Mutating a minibinder against Liquorilactobacillus ferritin

Target, ferritin from Liquorilactobacillus: MEKQIYQLLNEQVNKEFQSAYIYLDFYNFFEERRLHGFSKWYKDQANEEIEHGWRFINFLHDMDQKVNLTPIEHTSQTYASIKEVMEGGLKHEQYISDCIRKIYQLAQEKNDFETQNFLNYFISEQIEEEVNARNLIAKYDLVDGKDLLTLDEQMGQSSDHK

Starting binder: GKLTEENREEIEEIVDQVLPEDMVDYLAPRFKSAESFASYMVSSLEASAIIFLMKKGLDDDEDSEDYQEAMDLIESLLRKKYEEYKARKAAEAQ

Nothing here is measured in a lab: every structure and every effect on binding is a computer prediction.

1. What does P29S do to the starting binder, our first baseline, whose Pro29 backbone hydrogen-bonds to target Gln77? Prediction: The mutation is expected to reduce affinity greatly. No reliable binding arrangement emerges, so contacts cannot explain the loss.

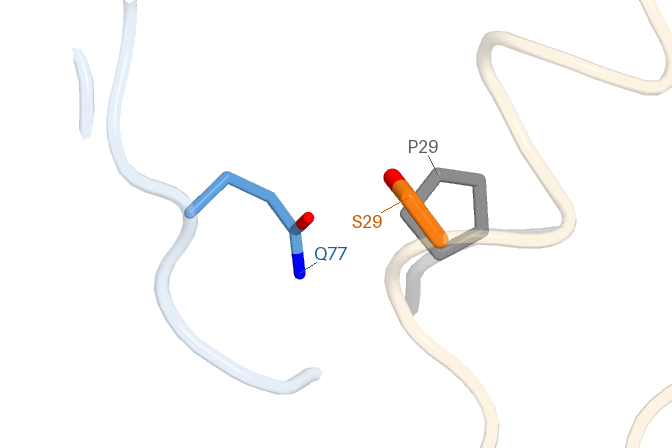
P29S overlaid on the baseline near target Gln77, with the old side chain gray, the new one orange and target residues blue. Throughout, dashed lines are the polar contacts of just the one model drawn; the description keeps to bonds found in a majority of the models.

2. Binder Tyr40 hydrogen-bonds to target Asn14 and Gln18, while Glu46 touches target Leu8 near the like-charged Glu11. How does Y40F/E46Y fare? Prediction: Expected affinity falls sharply, and the binder's placement is uncertain. Losing the Tyr40 hydroxyl or adding bulk at position 46 may outweigh any relief of repulsion.

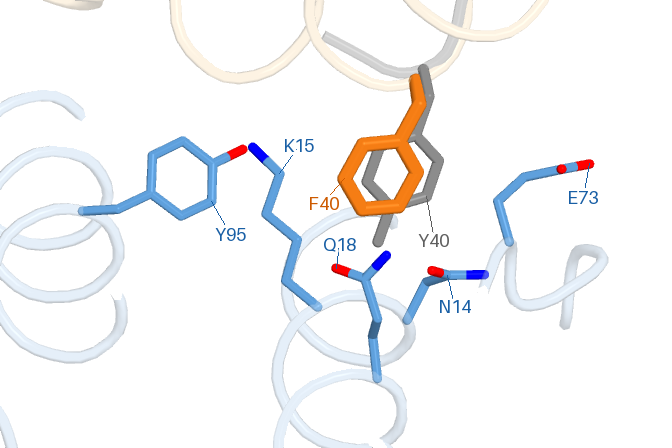
Y40F overlaid on the baseline near target Asn14, Gln18 and Glu73.

3. What about Y40A/A47E, which removes that tyrosine's ring and replaces an alanine resting against target Lys102 and Leu106? Prediction: This design is expected to reduce affinity. Its contacts are unresolved, but lost ring packing and a charge beside leucine are both possible costs.

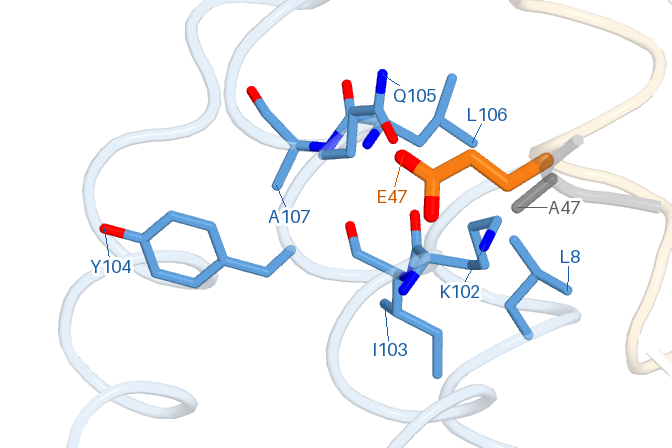
A47E overlaid on the baseline near target Lys102 and Leu106.

4. Binder Tyr26 lies against target Gly88, Lys91 and His92 and hydrogen-bonds to the Gly88 backbone; Glu62 forms a salt bridge with target Lys3. What follows from Y26T/E62H? Prediction: A large loss of affinity is expected, with no dependable pose. Threonine may be too short to replace the ring, though the mutations are not tested separately.

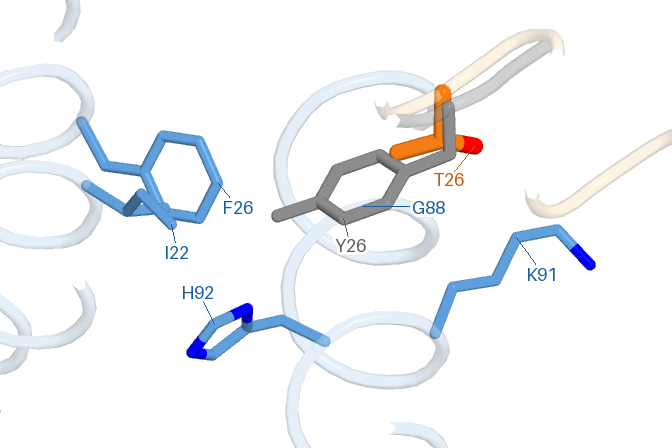
Y26T overlaid on the baseline near target Gly88, Lys91 and His92.

5. E46D/S48N shortens the acid near target Glu11 and enlarges a serine that grazes target Lys102. What happens? Prediction: The pair is expected to reduce affinity strongly. The complex is too uncertain to interpret, but aspartate and asparagine are both poor helix formers and might unsettle binder helix 3.

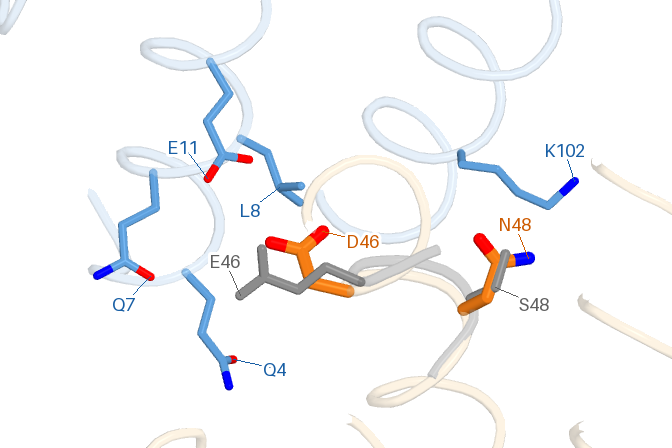
E46D/S48N overlaid on the baseline near target Leu8, Glu11 and Lys102.

6. How does K32L/E46N fare, replacing a loop lysine that skims target Thr75 and removing the charge near target Glu11? Prediction: Much lower affinity is expected, and no clear pose explains why. Neutralizing position 46 is not enough to help in this pairing.

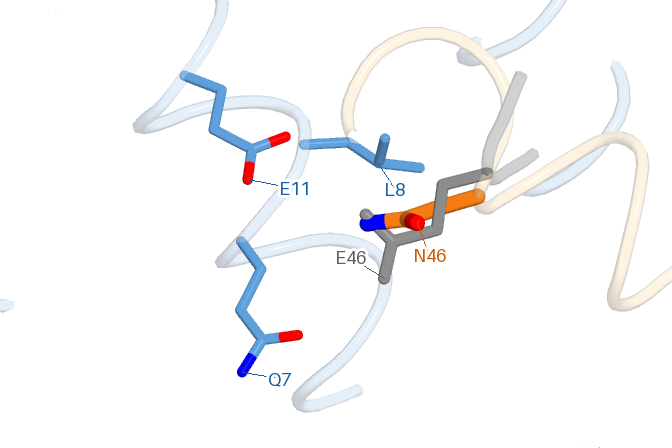
E46N overlaid on the baseline near target Gln7, Leu8 and Glu11.

7. In binder helix 2, Tyr26 covers target Gly88, while Arg30 touches target Ile22 and makes a backbone hydrogen bond to Thr75. What does Y26I/R30I do? Prediction: It is expected to reduce affinity severely. New contacts cannot be assigned; the branched isoleucines may lack the reach and polar ends of the originals.

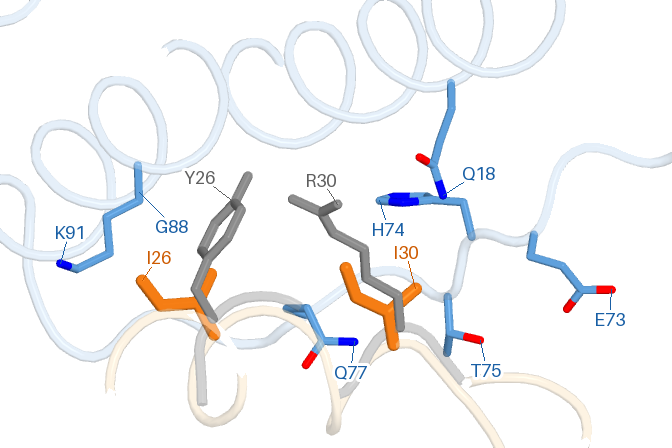
Y26I/R30I overlaid on the baseline near target Thr75, Gln77, Gly88 and Lys91.

8. Met54, in binder helix 3, rests against target Glu109. What is the effect of M54Y? Prediction: Affinity is expected to drop. The pose is doubtful, but a rigid ring may fit here less easily than flexible methionine.

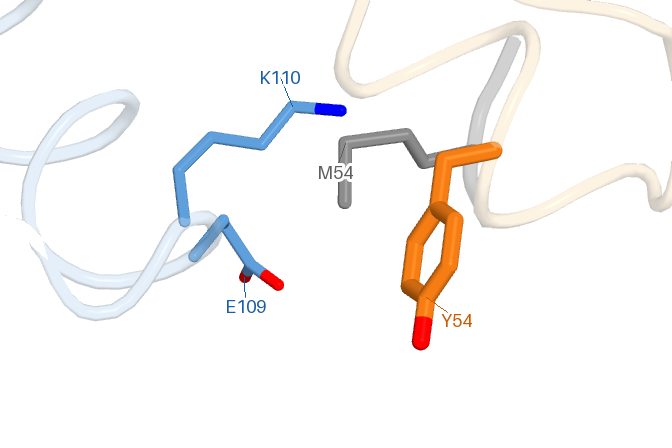
M54Y beside target Glu109 and Lys110.

9. Binder Met23 touches target Lys91 and Tyr95, and Pro29 bonds through its backbone to target Gln77. What comes of M23E/P29S? Prediction: The design is expected to reduce affinity, though less than P29S alone. Without a trustworthy pose, it is unclear whether the glutamate pairs with Lys91.

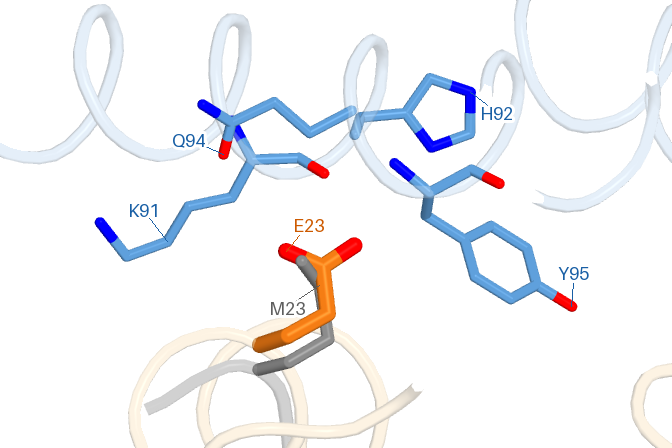
M23E beside target Lys91, His92 and Tyr95.

10. Y40F/I50L removes the hydroxyl near target Asn14 and Gln18 and reshapes a side chain touching target Gln4 and Leu106. How does it compare? Prediction: Expected affinity is far lower, with no settled pose. Every design replacing Tyr40 so far loses ground, which suggests that it matters, although each carries a second mutation.

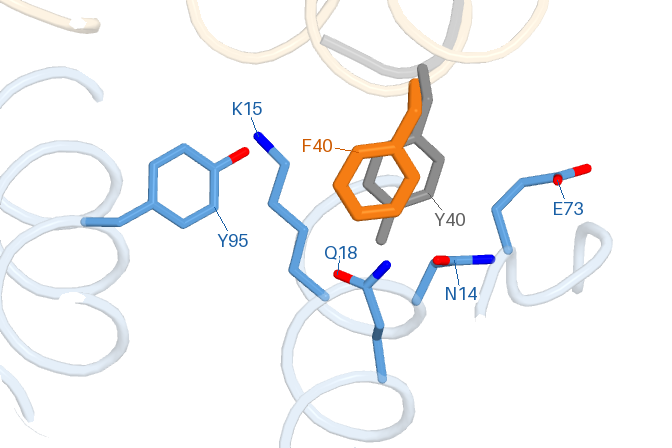
Y40F overlaid on the baseline near target Asn14, Lys15 and Gln18.

11. Ser44, in binder helix 3, hydrogen-bonds to target Lys15 and Tyr95. What does S44P do? Prediction: On this baseline, it is expected to reduce affinity greatly. The binder cannot be placed reliably. Proline has no hydroxyl and can strain a helix, which may be costly where serine supplies these bonds.

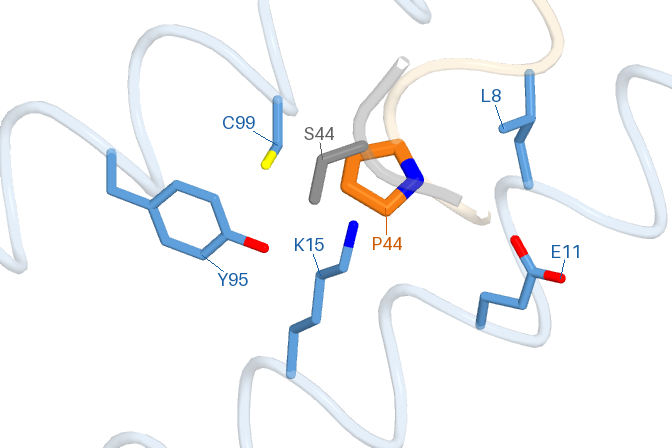
S44P overlaid on the baseline near target Lys15, Tyr95 and Cys99.

12. Binder Leu27 touches target Tyr95, and loop residue Glu62 pairs with target Lys3. What about L27F/E62L? Prediction: The pair is expected to enhance affinity and replaces the starting design as the baseline. Phe27 keeps the Tyr95 contact, while Leu62 trades the salt bridge for packing against target Lys3 and Gln4, whose side-chain carbons may suit leucine. Elsewhere, binder Ala47 gains target Leu8, but several contacts disappear, including the bond from Ser44 to target Lys15.

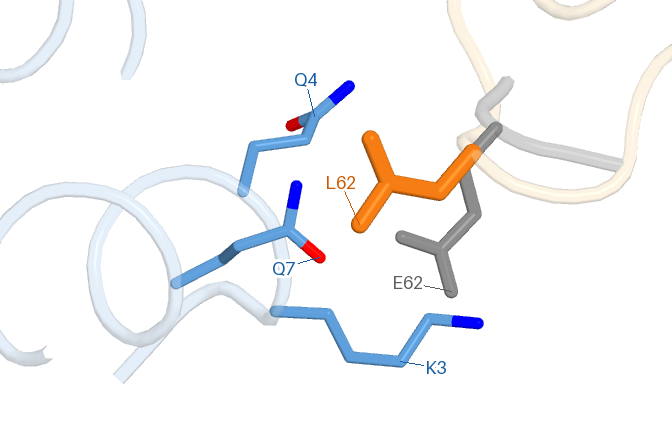
E62L beside target Lys3, Gln4 and Gln7.

13. Binder Phe31 leans on target Glu73, which Ser36 only brushes. How does F31D/S36Q fare? Prediction: A steep fall in affinity is expected. No firm pose results, but aspartate could repel Glu73 as well as forfeit the ring's packing; the glutamine's share is unknown.

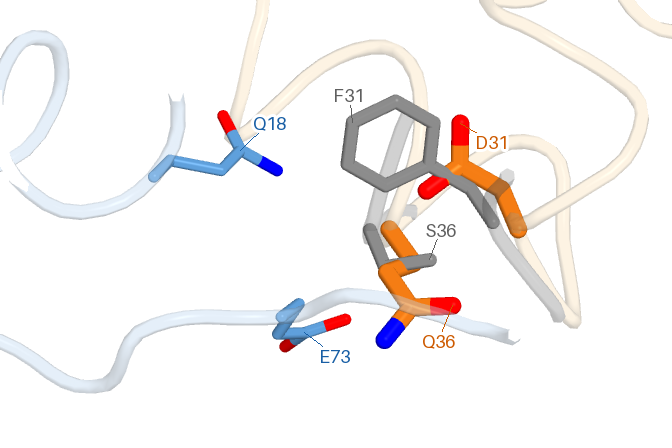
F31D/S36Q overlaid on the baseline near target Gln18 and Glu73.

14. F27L/P29S restores leucine against target Tyr95 and replaces the proline bonded to target Gln77. What results? Prediction: Affinity is expected to stay about the same, and the baseline stands. Leu27 still meets Tyr95 and Ser29 hardly reaches Gln77, while binder Arg30 and Tyr40 regain contacts that may compensate. This design differs from design 1 only by E62L, suggesting that Leu62 helps the interface tolerate Ser29.

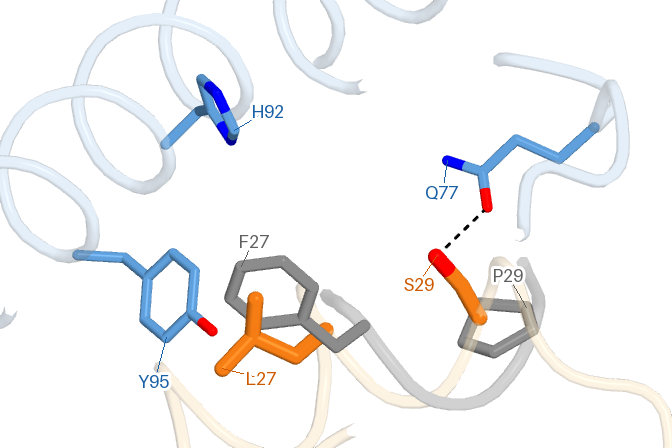
F27L/P29S beside target Gln77, His92 and Tyr95.

15. Binder Lys55 lightly contacts target Gln105 and Glu109; Asp60 hydrogen-bonds to target Gln4 and forms a salt bridge with Lys110. What does K55R/D60Y do? Prediction: It is expected to reduce affinity. Arg55 gains a salt bridge with Glu109, but Tyr60 keeps only the backbone bond to Gln4 and offers Lys110 a hydrogen bond. The old charge pair may be worth more than the new one.

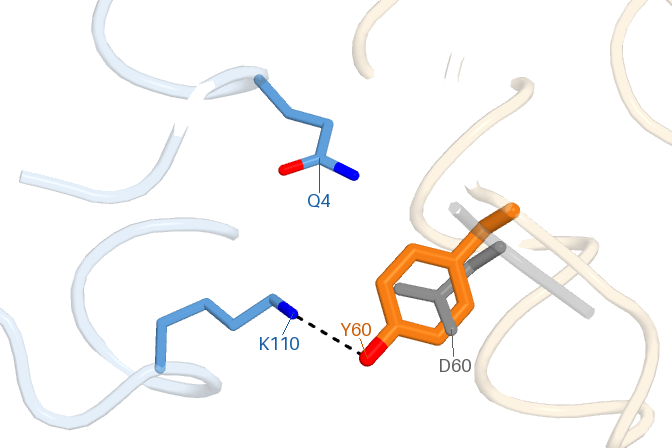
D60Y beside target Gln4 and Lys110.

16. Binder Met23 lies against target Lys91 and Tyr95, and Ile50 against target Gln4 and Leu106. What follows from M23L/I50T? Prediction: Enhanced affinity is expected, making this the baseline. Both new residues keep the same partners. Binder Arg30 gains target Ile22 and His74, the Lys32 backbone bonds to target Glu73, and Ala47 loses target Leu8. A subtle reseating may explain the gain, which cannot be credited to either mutation alone.

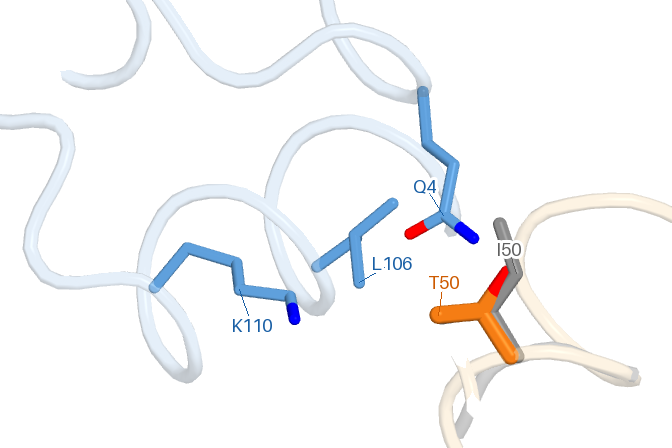
I50T beside target Gln4, Leu106 and Lys110.

17. Binder Ser44 now touches target Tyr95 without hydrogen-bonding to the target. What does S44P do here? Prediction: It is expected to enhance affinity and is carried forward. Pro44 nestles against target Tyr95, Cys99 and Lys102. Binder Ser43 and the Tyr40 backbone gain hydrogen bonds to target Glu11 and Tyr95 respectively, although some contacts with target Lys91 are lost. Unlike in design 11, serine has no interface bonds to surrender, so proline's packing probably comes at less cost.

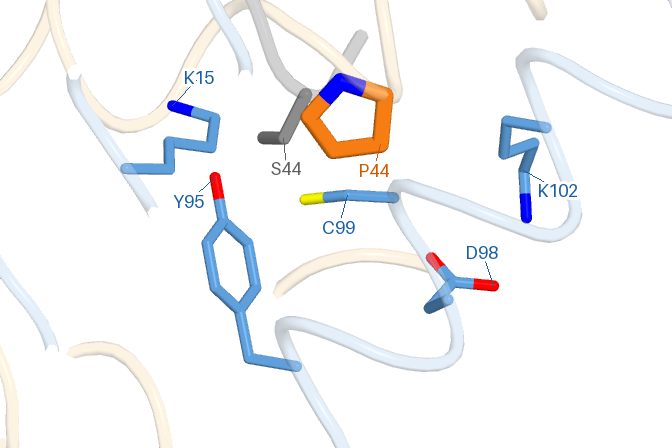
S44P beside target Tyr95, Cys99 and Lys102.

The best design overall is design 17, carrying M23L/L27F/S44P/I50T/E62L, with predicted affinity far above that of the start: GKLTEENREEIEEIVDQVLPEDLVDYFAPRFKSAESFASYMVSPLEASATIFLMKKGLDDDLDSEDYQEAMDLIESLLRKKYEEYKARKAAEAQ

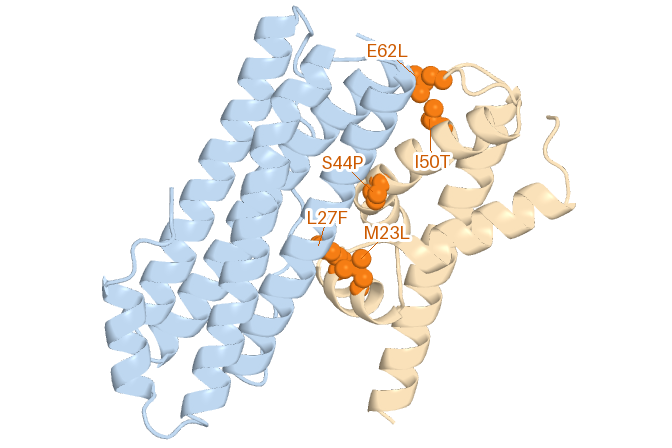
The final complex, with the target pale blue, the binder pale orange and side chains that differ from the start as orange spheres.

The predictions favor a binder that surrounds target Tyr95 with nonpolar and aromatic side chains: Leu23, Phe27 or Leu27, Tyr40, Met41 and Pro44. Proline is favored only on the later baseline, where Ser44 has lost its hydrogen bonds. Nearby, the predictions support keeping the Tyr26 ring against target Gly88 and His92, the long Arg30 along the target loop around Thr75, and Phe31 against target Glu73.

At the other end, they favor small Ala47 by target Lys102, Thr50 and Ile51 on target Leu106, flexible Met54 by target Glu109, acidic Asp60 paired with target Lys110, and nonpolar Leu62 against target Gln4. They disfavor tyrosine at binder position 54 and show no gain from serine at 29. On evidence from paired mutations only, they also argue against shrinking Tyr26, replacing Tyr40, Glu46 or Asp60, and placing acids at binder positions 31 or 47.